Nanobody swaps against molybdopterin adenylyltransferase, worked one at a time

The target is bacterial molybdopterin adenylyltransferase.

Target sequence: MITVAVLTVSDKGSIGEREDLSGPLIKDMLKSIDAEVKHYDILPDEKELIKEKLIKYSKEVDLIITTGGTGLSPRDVTPEATLEVIDREVAGIAEAMRSEGLKKTSRSMLSRAVAGMKGRSLIINLPGSPKAVKENLAVILDVIPHAIDKIKGDTKECAR

Starting nanobody, numbered sequentially from its first residue: QVQLQESGGGLVQPGGSLRLSCAASGSGFDFDIMGWYRQAPGKQRELVAAIFSDGDTFYADSVKGRFTISRDNAKNTVYLQMNSLKPEDTAVYYCTAFDEETGVQYWGQGTQVTVSS

The two are predicted to dock like this:
């Protein structure tokens, strides 16, 4: 069973001005891969708060999914927070999401989403809109279990 | 100025059915997502069901198999068919519509659903 933390990054969501549609969708979609959401937070678009949560949850869960803060707005800082936390980038994950998204809209090329590893955890940025979350997560959902196995198995193989 | 109007709530016995409707009105718009939230007394508002303009659907686990969401894009109307109702479904049900281009979320005023024997 894969353990998960979901972080919704939204200034309006963090102060209750907007209901989070994306978090519930992510939780529902993750059930198809036997994943359980252990933590769910809504954070403002503040880089240091995002980093703090990414670091904390990388010690507690196998997978961290963020939604929001990946566009071109000056307030969009989730990729920068993620890059400052991760040990290694897993560029193929974000590339696959952008590539499939381009089949539907040219706006997909503007995504600054990243994915990477911190310790034994995988961190993946998703866009903030519920439609984009549904579309992007669906692209990579079936590879997540294998990725988590490799992150854990590579450590065990090295130890022997 | 988008306005959402819910209808179809009421009192029903356990095992019964209700059909909620929500009509969107206002100047020209096309919503990628319409849906329903509910709020029981003393609880936080929760997403119940949503439907995308392409017909894809989402349901909370607590209602899967019992509720069916549908939409009529020509009328900008969303429907929630609620079957096999349980006392736990008692709540105010709110219609919502989300405009992906502006990021604006619109809300109706809510309709009460009460499931009681």
């Amino acid at each position: 069973m894969i353990t998960v933390a979901v972080l919704t990054v939204s200034d309006k969501g963090s102060i209750g001005e907007r209901e989070d549609l994306s978090g519930p969708l992510i939780k529902d979609m993750l059930k198809s891969i036997d994943a359980e959401v252990k933590h769910y937070d809504i954070l403002p678009d503040e880089k240091e708060l995002i980093k703090e949560k990414l670091i904390k949850y990388s010690k507690e869960v196998d997978l961290i999914i963020t939604t929001g803060g990946t566009g071109l707005s000056p307030r969009d800082v989730t990729p920068e927070a993620t890059l400052e936390v991760i040990d290694r980038e897993v560029a193929g994950i974000a590339e696959a999401m952008r590539s499939e998204g381009l089949k539907k809209t040219s706006r997909s090329m503007l995504s600054r989403a990243v994915a990477g590893m911190k310790g034994r955890s995988l961190i993946i940025n998703l866009p903030g809109s519920p439609k984009a979350v549904k579309e992007n997560l669906a692209v990579i959902l079936d590879v997540i279990p294998h990725a988590i196995d490799k992150i854990k198995g590579d450590t065990k193989e090295c130890a022997r | 100025q988008v306005q959402l109007q819910e209808s179809g709530g009421g009192l029903v016995q356990p095992g019964g059915s209700l059909r909620l409707s929500c009509a969107a009105s206002g100047s020209g718009f096309d919503f990628d997502i319409m849906g329903w939230y509910r709020q029981a007394p003393g609880k936080q508002r929760e997403l119940v069901a949503a439907i995308f303009s392409d017909g894809d659907t989402f349901y909370a686990d607590s209602v899967k198999g019992r509720f069916t969401i549908s939409r009529d894009n020509a009328k900008n109307t969303v429907y929630l068919q609620m079957n096999s109702l349980k006392p736990e479904d008692t709540a105010v049900y709110y219609c919502t519509a989300f405009d992906e281009e502006t990021g604006v979320q619109y809300w109706g005023q809510g309709t009460q659903v009460t499931v009681s024997s």

Every structure and every binding effect described here is a computed prediction; none has been measured in a laboratory.

I'd welcome your opinion on whether F58K, a swap in the binder's CDR2, pushes the predicted affinity up or down.

Down, by prediction, so the starting design stays the baseline. The binder's F58 packs on P24, L25 and D28 of the target. The model does not settle where K58 goes. Lysine could in principle be drawn to the acidic D28, but it has no aromatic ring to lay against P24 and L25, which probably costs more.

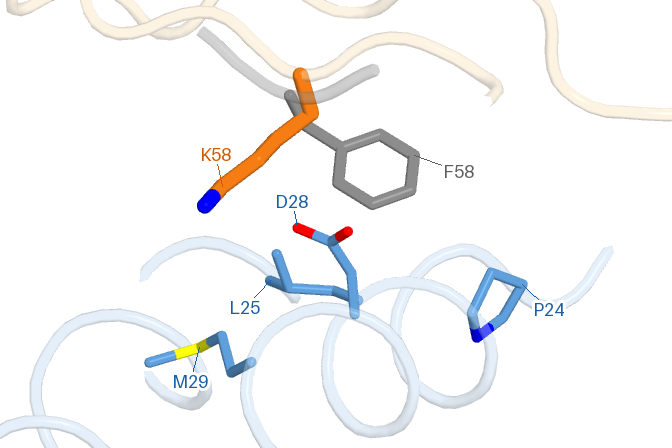
F58K, with the old side chain in gray, the new one in orange and target residues P24, L25, D28 and M29 in blue. Here and below, any dashes link polar atoms that lie close in one sampled model; only those that persist from model to model count as bonds in the text.

Classify the Q105I mutant, changed in CDR3, as predicted to be affinity-enhancing, affinity-reducing, or neutral toward the target.

Affinity-reducing, the model expects, and the baseline is unchanged. In the baseline, the side chain of Q105 makes an H-bond to the backbone of the target's E19. No reliable placement emerges for I105, but isoleucine's side chain is purely hydrocarbon and cannot make that bond, which is the likely reason for the loss.

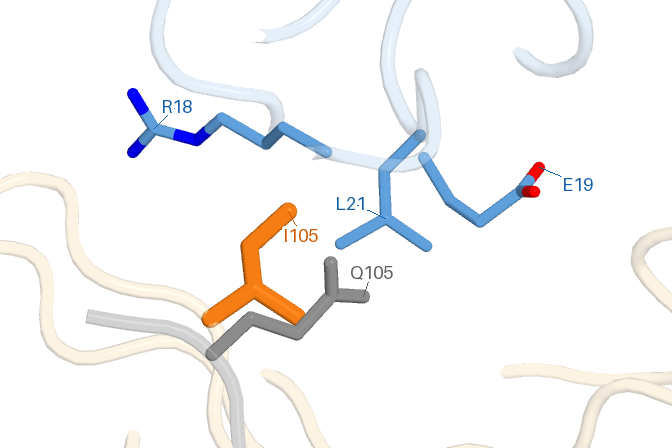
Q105I, drawn with target residues R18, E19 and L21.

Statement: D54N, in CDR2, would impair recognition of the target. True?

Not true, by prediction; recognition holds about steady, and the baseline is kept. In this baseline D54 only grazes the target's K134, and N54 has no lasting contact at all. The swap removes a negative charge, but one that was doing little here, so little seems to be lost.

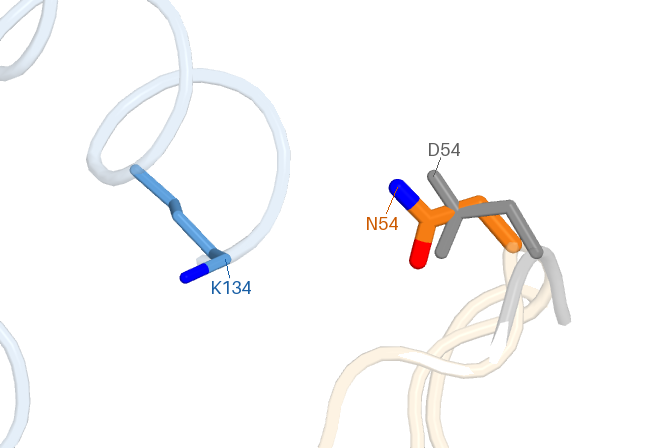
D54N, drawn with target residue K134.

I'd welcome your opinion on D54S, a smaller side chain at the same CDR2 position: does it push the predicted affinity up or down?

Neither direction, it seems, and the baseline stands. S54 also lacks a steady contact with the target, where D54 had just its marginal touch on K134. Elsewhere, the binder's F98 no longer packs on L21, yet the overall prediction hardly moves. As with asparagine, the charge given up was probably contributing little.

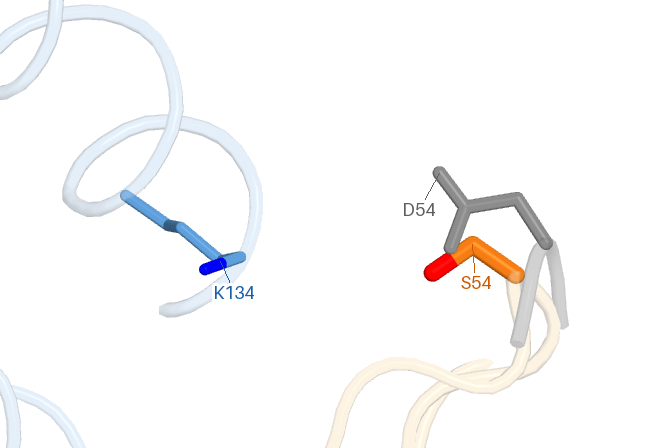
D54S, drawn with target residue K134.

Classify the D56E mutant, also in CDR2, as predicted to be affinity-enhancing, affinity-reducing, or neutral.

Neutral, as modelled, so the baseline does not change. D56 forms a salt bridge with the target's K134. Glutamate carries the same negative charge on a side chain one carbon longer, so it could plausibly still pair with that lysine. The position of E56 is uncertain, however, and the bridge cannot be confirmed.

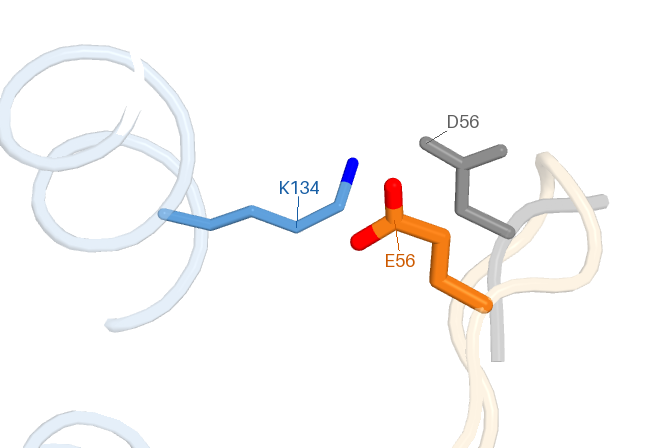
D56E, drawn with target residue K134.

Statement: T57Y, next door in CDR2, would impair recognition of the target. True?

Not true; recognition is predicted to improve, and by a large margin. T57Y joins the baseline. The surprise is how little the new residue does directly: T57 had no steady contact, and Y57 just brushes D28. Nearby, the binder's D61 gains a salt bridge with K27 and is no longer held close to the like-charged D28, while L47 loses its packing on L21. The easier charge pattern around D61 may help, but these contacts do not fully explain so large a gain.

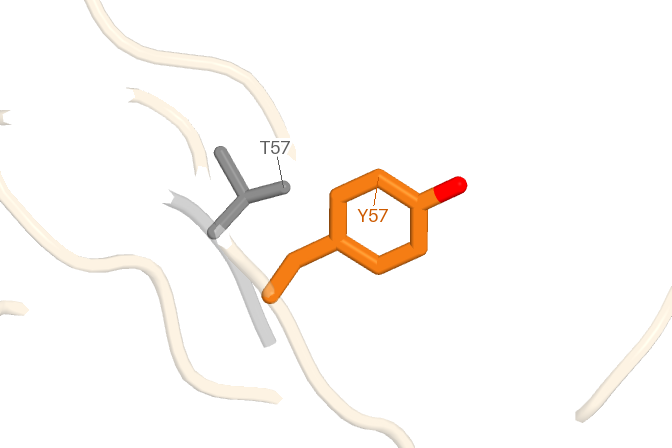
T57Y, with no target residue close enough to be drawn.

I'd welcome your opinion on whether F52L, in CDR2, pushes the predicted affinity up or down.

Down, and far down, by prediction; the baseline keeps F52. That phenylalanine packs on L25, P130 and K134 of the target. The pose of L52 is unclear, but leucine is smaller and has no aromatic ring. It stays greasy, so the loss suggests that hydrophobicity alone is not enough at this spot.

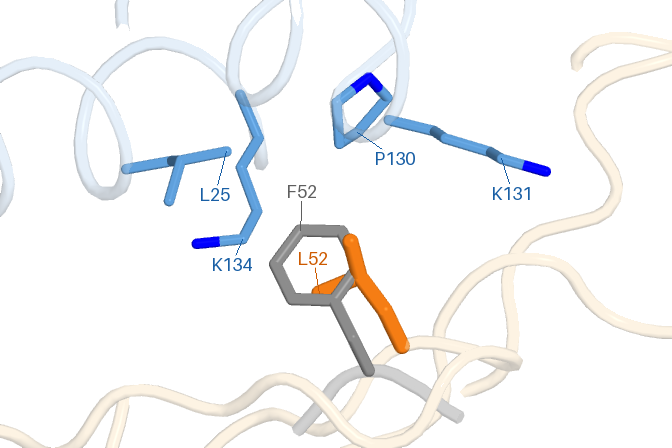
F52L, drawn with target residues L25, P130, K131 and K134.

Classify the F29S mutant, changed in CDR1, as predicted to be affinity-enhancing, affinity-reducing, or neutral.

Affinity-enhancing, according to the model, and F29S is carried forward. Neither F29 nor S29 has a steady contact with the target, so the interface offers no explanation. The swap trades a large hydrophobic side chain for a small polar one away from the target, and why that should help remains open.

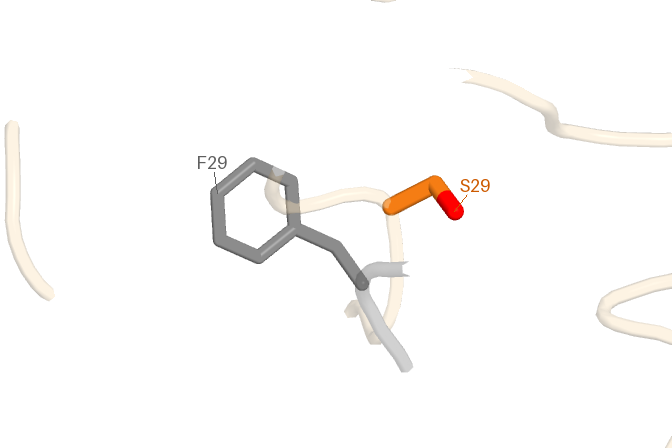
F29S, with no target residue close enough to be drawn.

Statement: D56Y, in CDR2, would impair recognition of the target. True?

Not true; recognition is predicted to improve greatly, and D56Y enters the baseline. D56 had packed on K134 and formed a salt bridge with it. Y56 gives up that charge pair but still packs on K134, adds packing on L25, and makes an H-bond to D28. Tyrosine's mix of aromatic surface and polar hydroxyl probably suits this place, where a greasy, a basic and an acidic residue lie together.

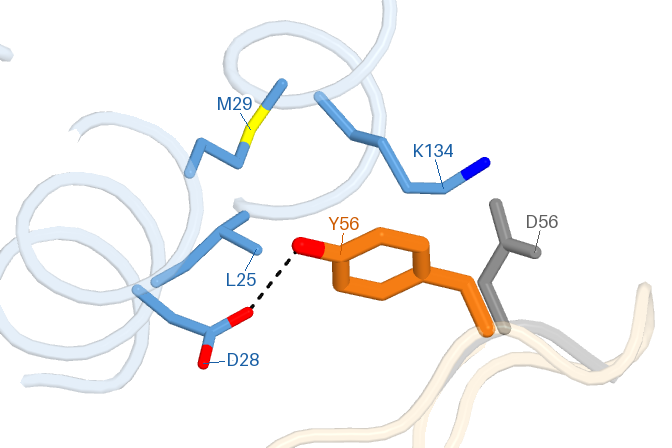
D56Y, drawn with target residues L25, D28, M29 and K134.

I'd welcome your opinion on F98Y, in CDR3: does it push the predicted affinity up or down?

Neither direction, it seems, so F98 stays in the baseline. F98 packs on R18, S129 and P130 of the target; Y98 keeps S129 and P130 but lets go of R18. The two side chains share the same aromatic ring, which likely preserves most of the packing, and the added hydroxyl finds no H-bond with the target.

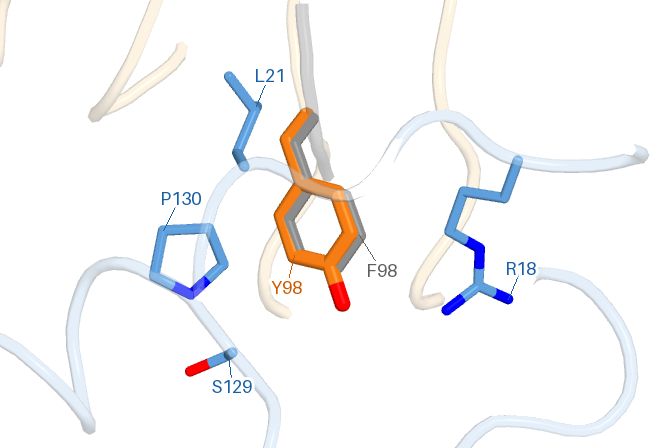
F98Y, drawn with target residues R18, L21, S129 and P130.

Classify the E100Y mutant, also in CDR3, as predicted to be affinity-enhancing, affinity-reducing, or neutral.

Affinity-reducing, by prediction, and the baseline keeps E100. The glutamate's side chain makes H-bonds to S129 and to the backbone of K131, and packs on K131. Y100 packs on both residues but makes neither H-bond. Three neighbors in the binder also lose contacts: I33 with P130, F98 with S129, and Q105 with R18. Added aromatic surface apparently does not repay the lost polar bonds.

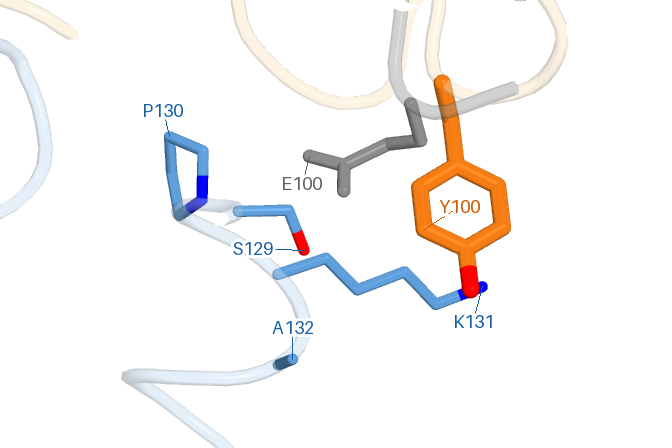
E100Y, drawn with target residues S129, P130, K131 and A132.

Statement: D54Y, in CDR2, would impair recognition of the target. True?

True; recognition is predicted to be badly impaired, and D54 remains in the baseline. In the present baseline D54 forms a full salt bridge with K134, not the glancing touch seen when asparagine and serine were tried. Y54 barely reaches that lysine and has no negative charge to offer it. The binder's D32 gains a salt bridge with K131, but this evidently does not compensate.

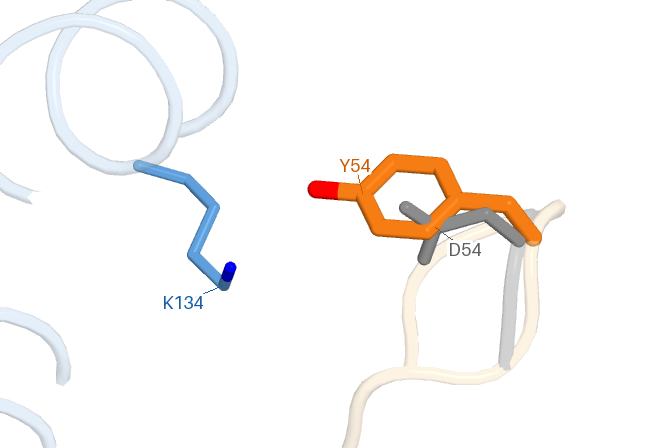
D54Y, drawn with target residue K134.

I'd welcome your opinion on whether Q105N, in CDR3, pushes the predicted affinity up or down.

Down, by prediction, so Q105 is retained. Its side chain packs on R18 and E19 and makes an H-bond to the backbone of E19. N105 has the same amide group on a shorter side chain; it only skims R18, E19 and L21, and the H-bond is gone. F98 swaps its packing on S129 for packing on L21. Length, as well as polarity, seems to matter here.

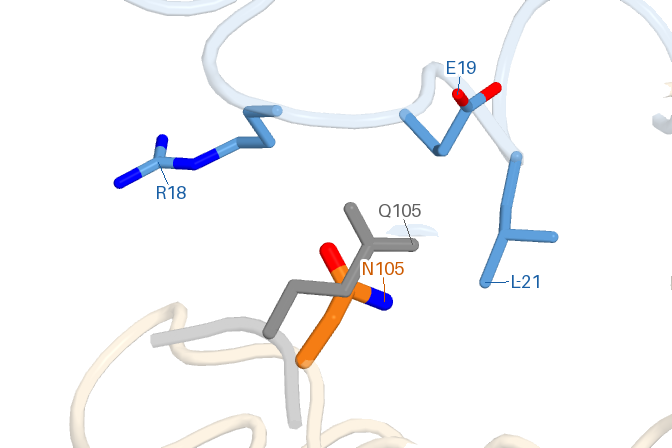
Q105N, drawn with target residues R18, E19 and L21.

Classify the F58L mutant, in CDR2, as predicted to be affinity-enhancing, affinity-reducing, or neutral.

Affinity-reducing, and strongly so in the model; the baseline keeps F58. L58 still packs on L25 and D28 but loses P24. Elsewhere, F52 drops its packing on K131 and F98 its packing on S129. Leucine is hydrophobic but smaller and not aromatic, so it probably fills this site less well than phenylalanine.

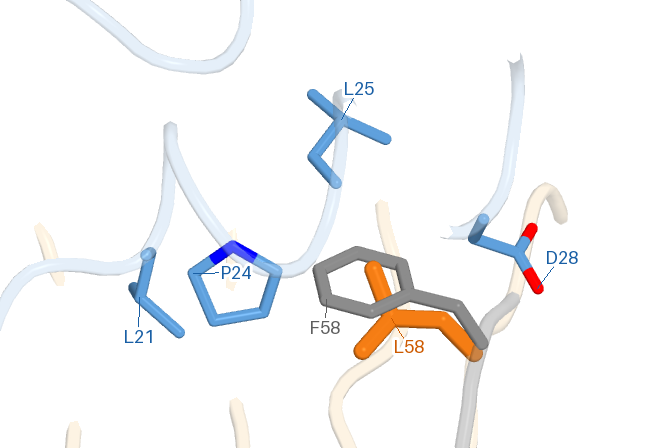
F58L, drawn with target residues L21, P24, L25 and D28.

Statement: G103L, in CDR3, would impair recognition of the target. True?

Not true, by prediction; recognition stays about steady, and G103 is kept. The backbone of G103 makes an H-bond to the target's R18, and the backbone of L103 makes the same one. Since that bond does not depend on the side chain, a neutral result is reasonable.

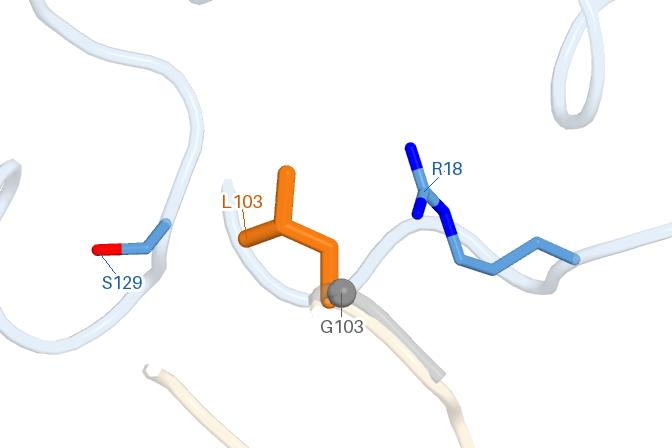
G103L, drawn with target residues R18 and S129.

The best design therefore carries T57Y/F29S/D56Y, and is predicted to bind far better than the starting nanobody.

Best design: QVQLQESGGGLVQPGGSLRLSCAASGSGSDFDIMGWYRQAPGKQRELVAAIFSDGYYFYADSVKGRFTISRDNAKNTVYLQMNSLKPEDTAVYYCTAFDEETGVQYWGQGTQVTVSS

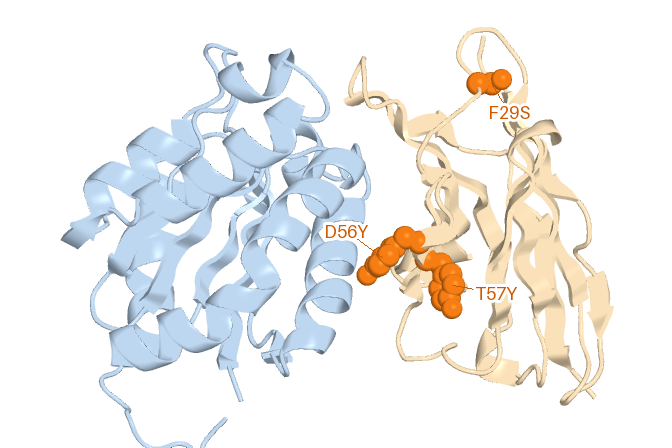
The whole final complex, with the target in pale blue, the binder in pale orange and the side chains that differ from the start as orange spheres.

What does this target want from a binder? The predictions favor aromatic side chains in CDR2 against the patch around P24, L25, D28, P130 and K134. Phenylalanine is the best choice tried at 52 and 58, where leucine costs a great deal; lysine at 58 is also unfavorable. Tyrosine serves well at 56, combining packing with an H-bond to D28. At 98, phenylalanine and tyrosine look equivalent.

The target's lysines reward acidic partners, but only where the charges truly meet. Keep D54 once it pairs with K134, and avoid tyrosine there; asparagine and serine looked harmless only while that contact was marginal. In CDR3, keep E100 for its H-bonds to S129 and K131, and Q105 for its reach to the backbone of E19, which neither isoleucine nor asparagine replaces. Position 103 tolerates leucine, as its contact comes from the backbone.

Two favorable swaps call for caution as lessons: T57Y and F29S are predicted to help, yet their own contacts with the target are slight or absent, so the reason for their benefit is unsettled.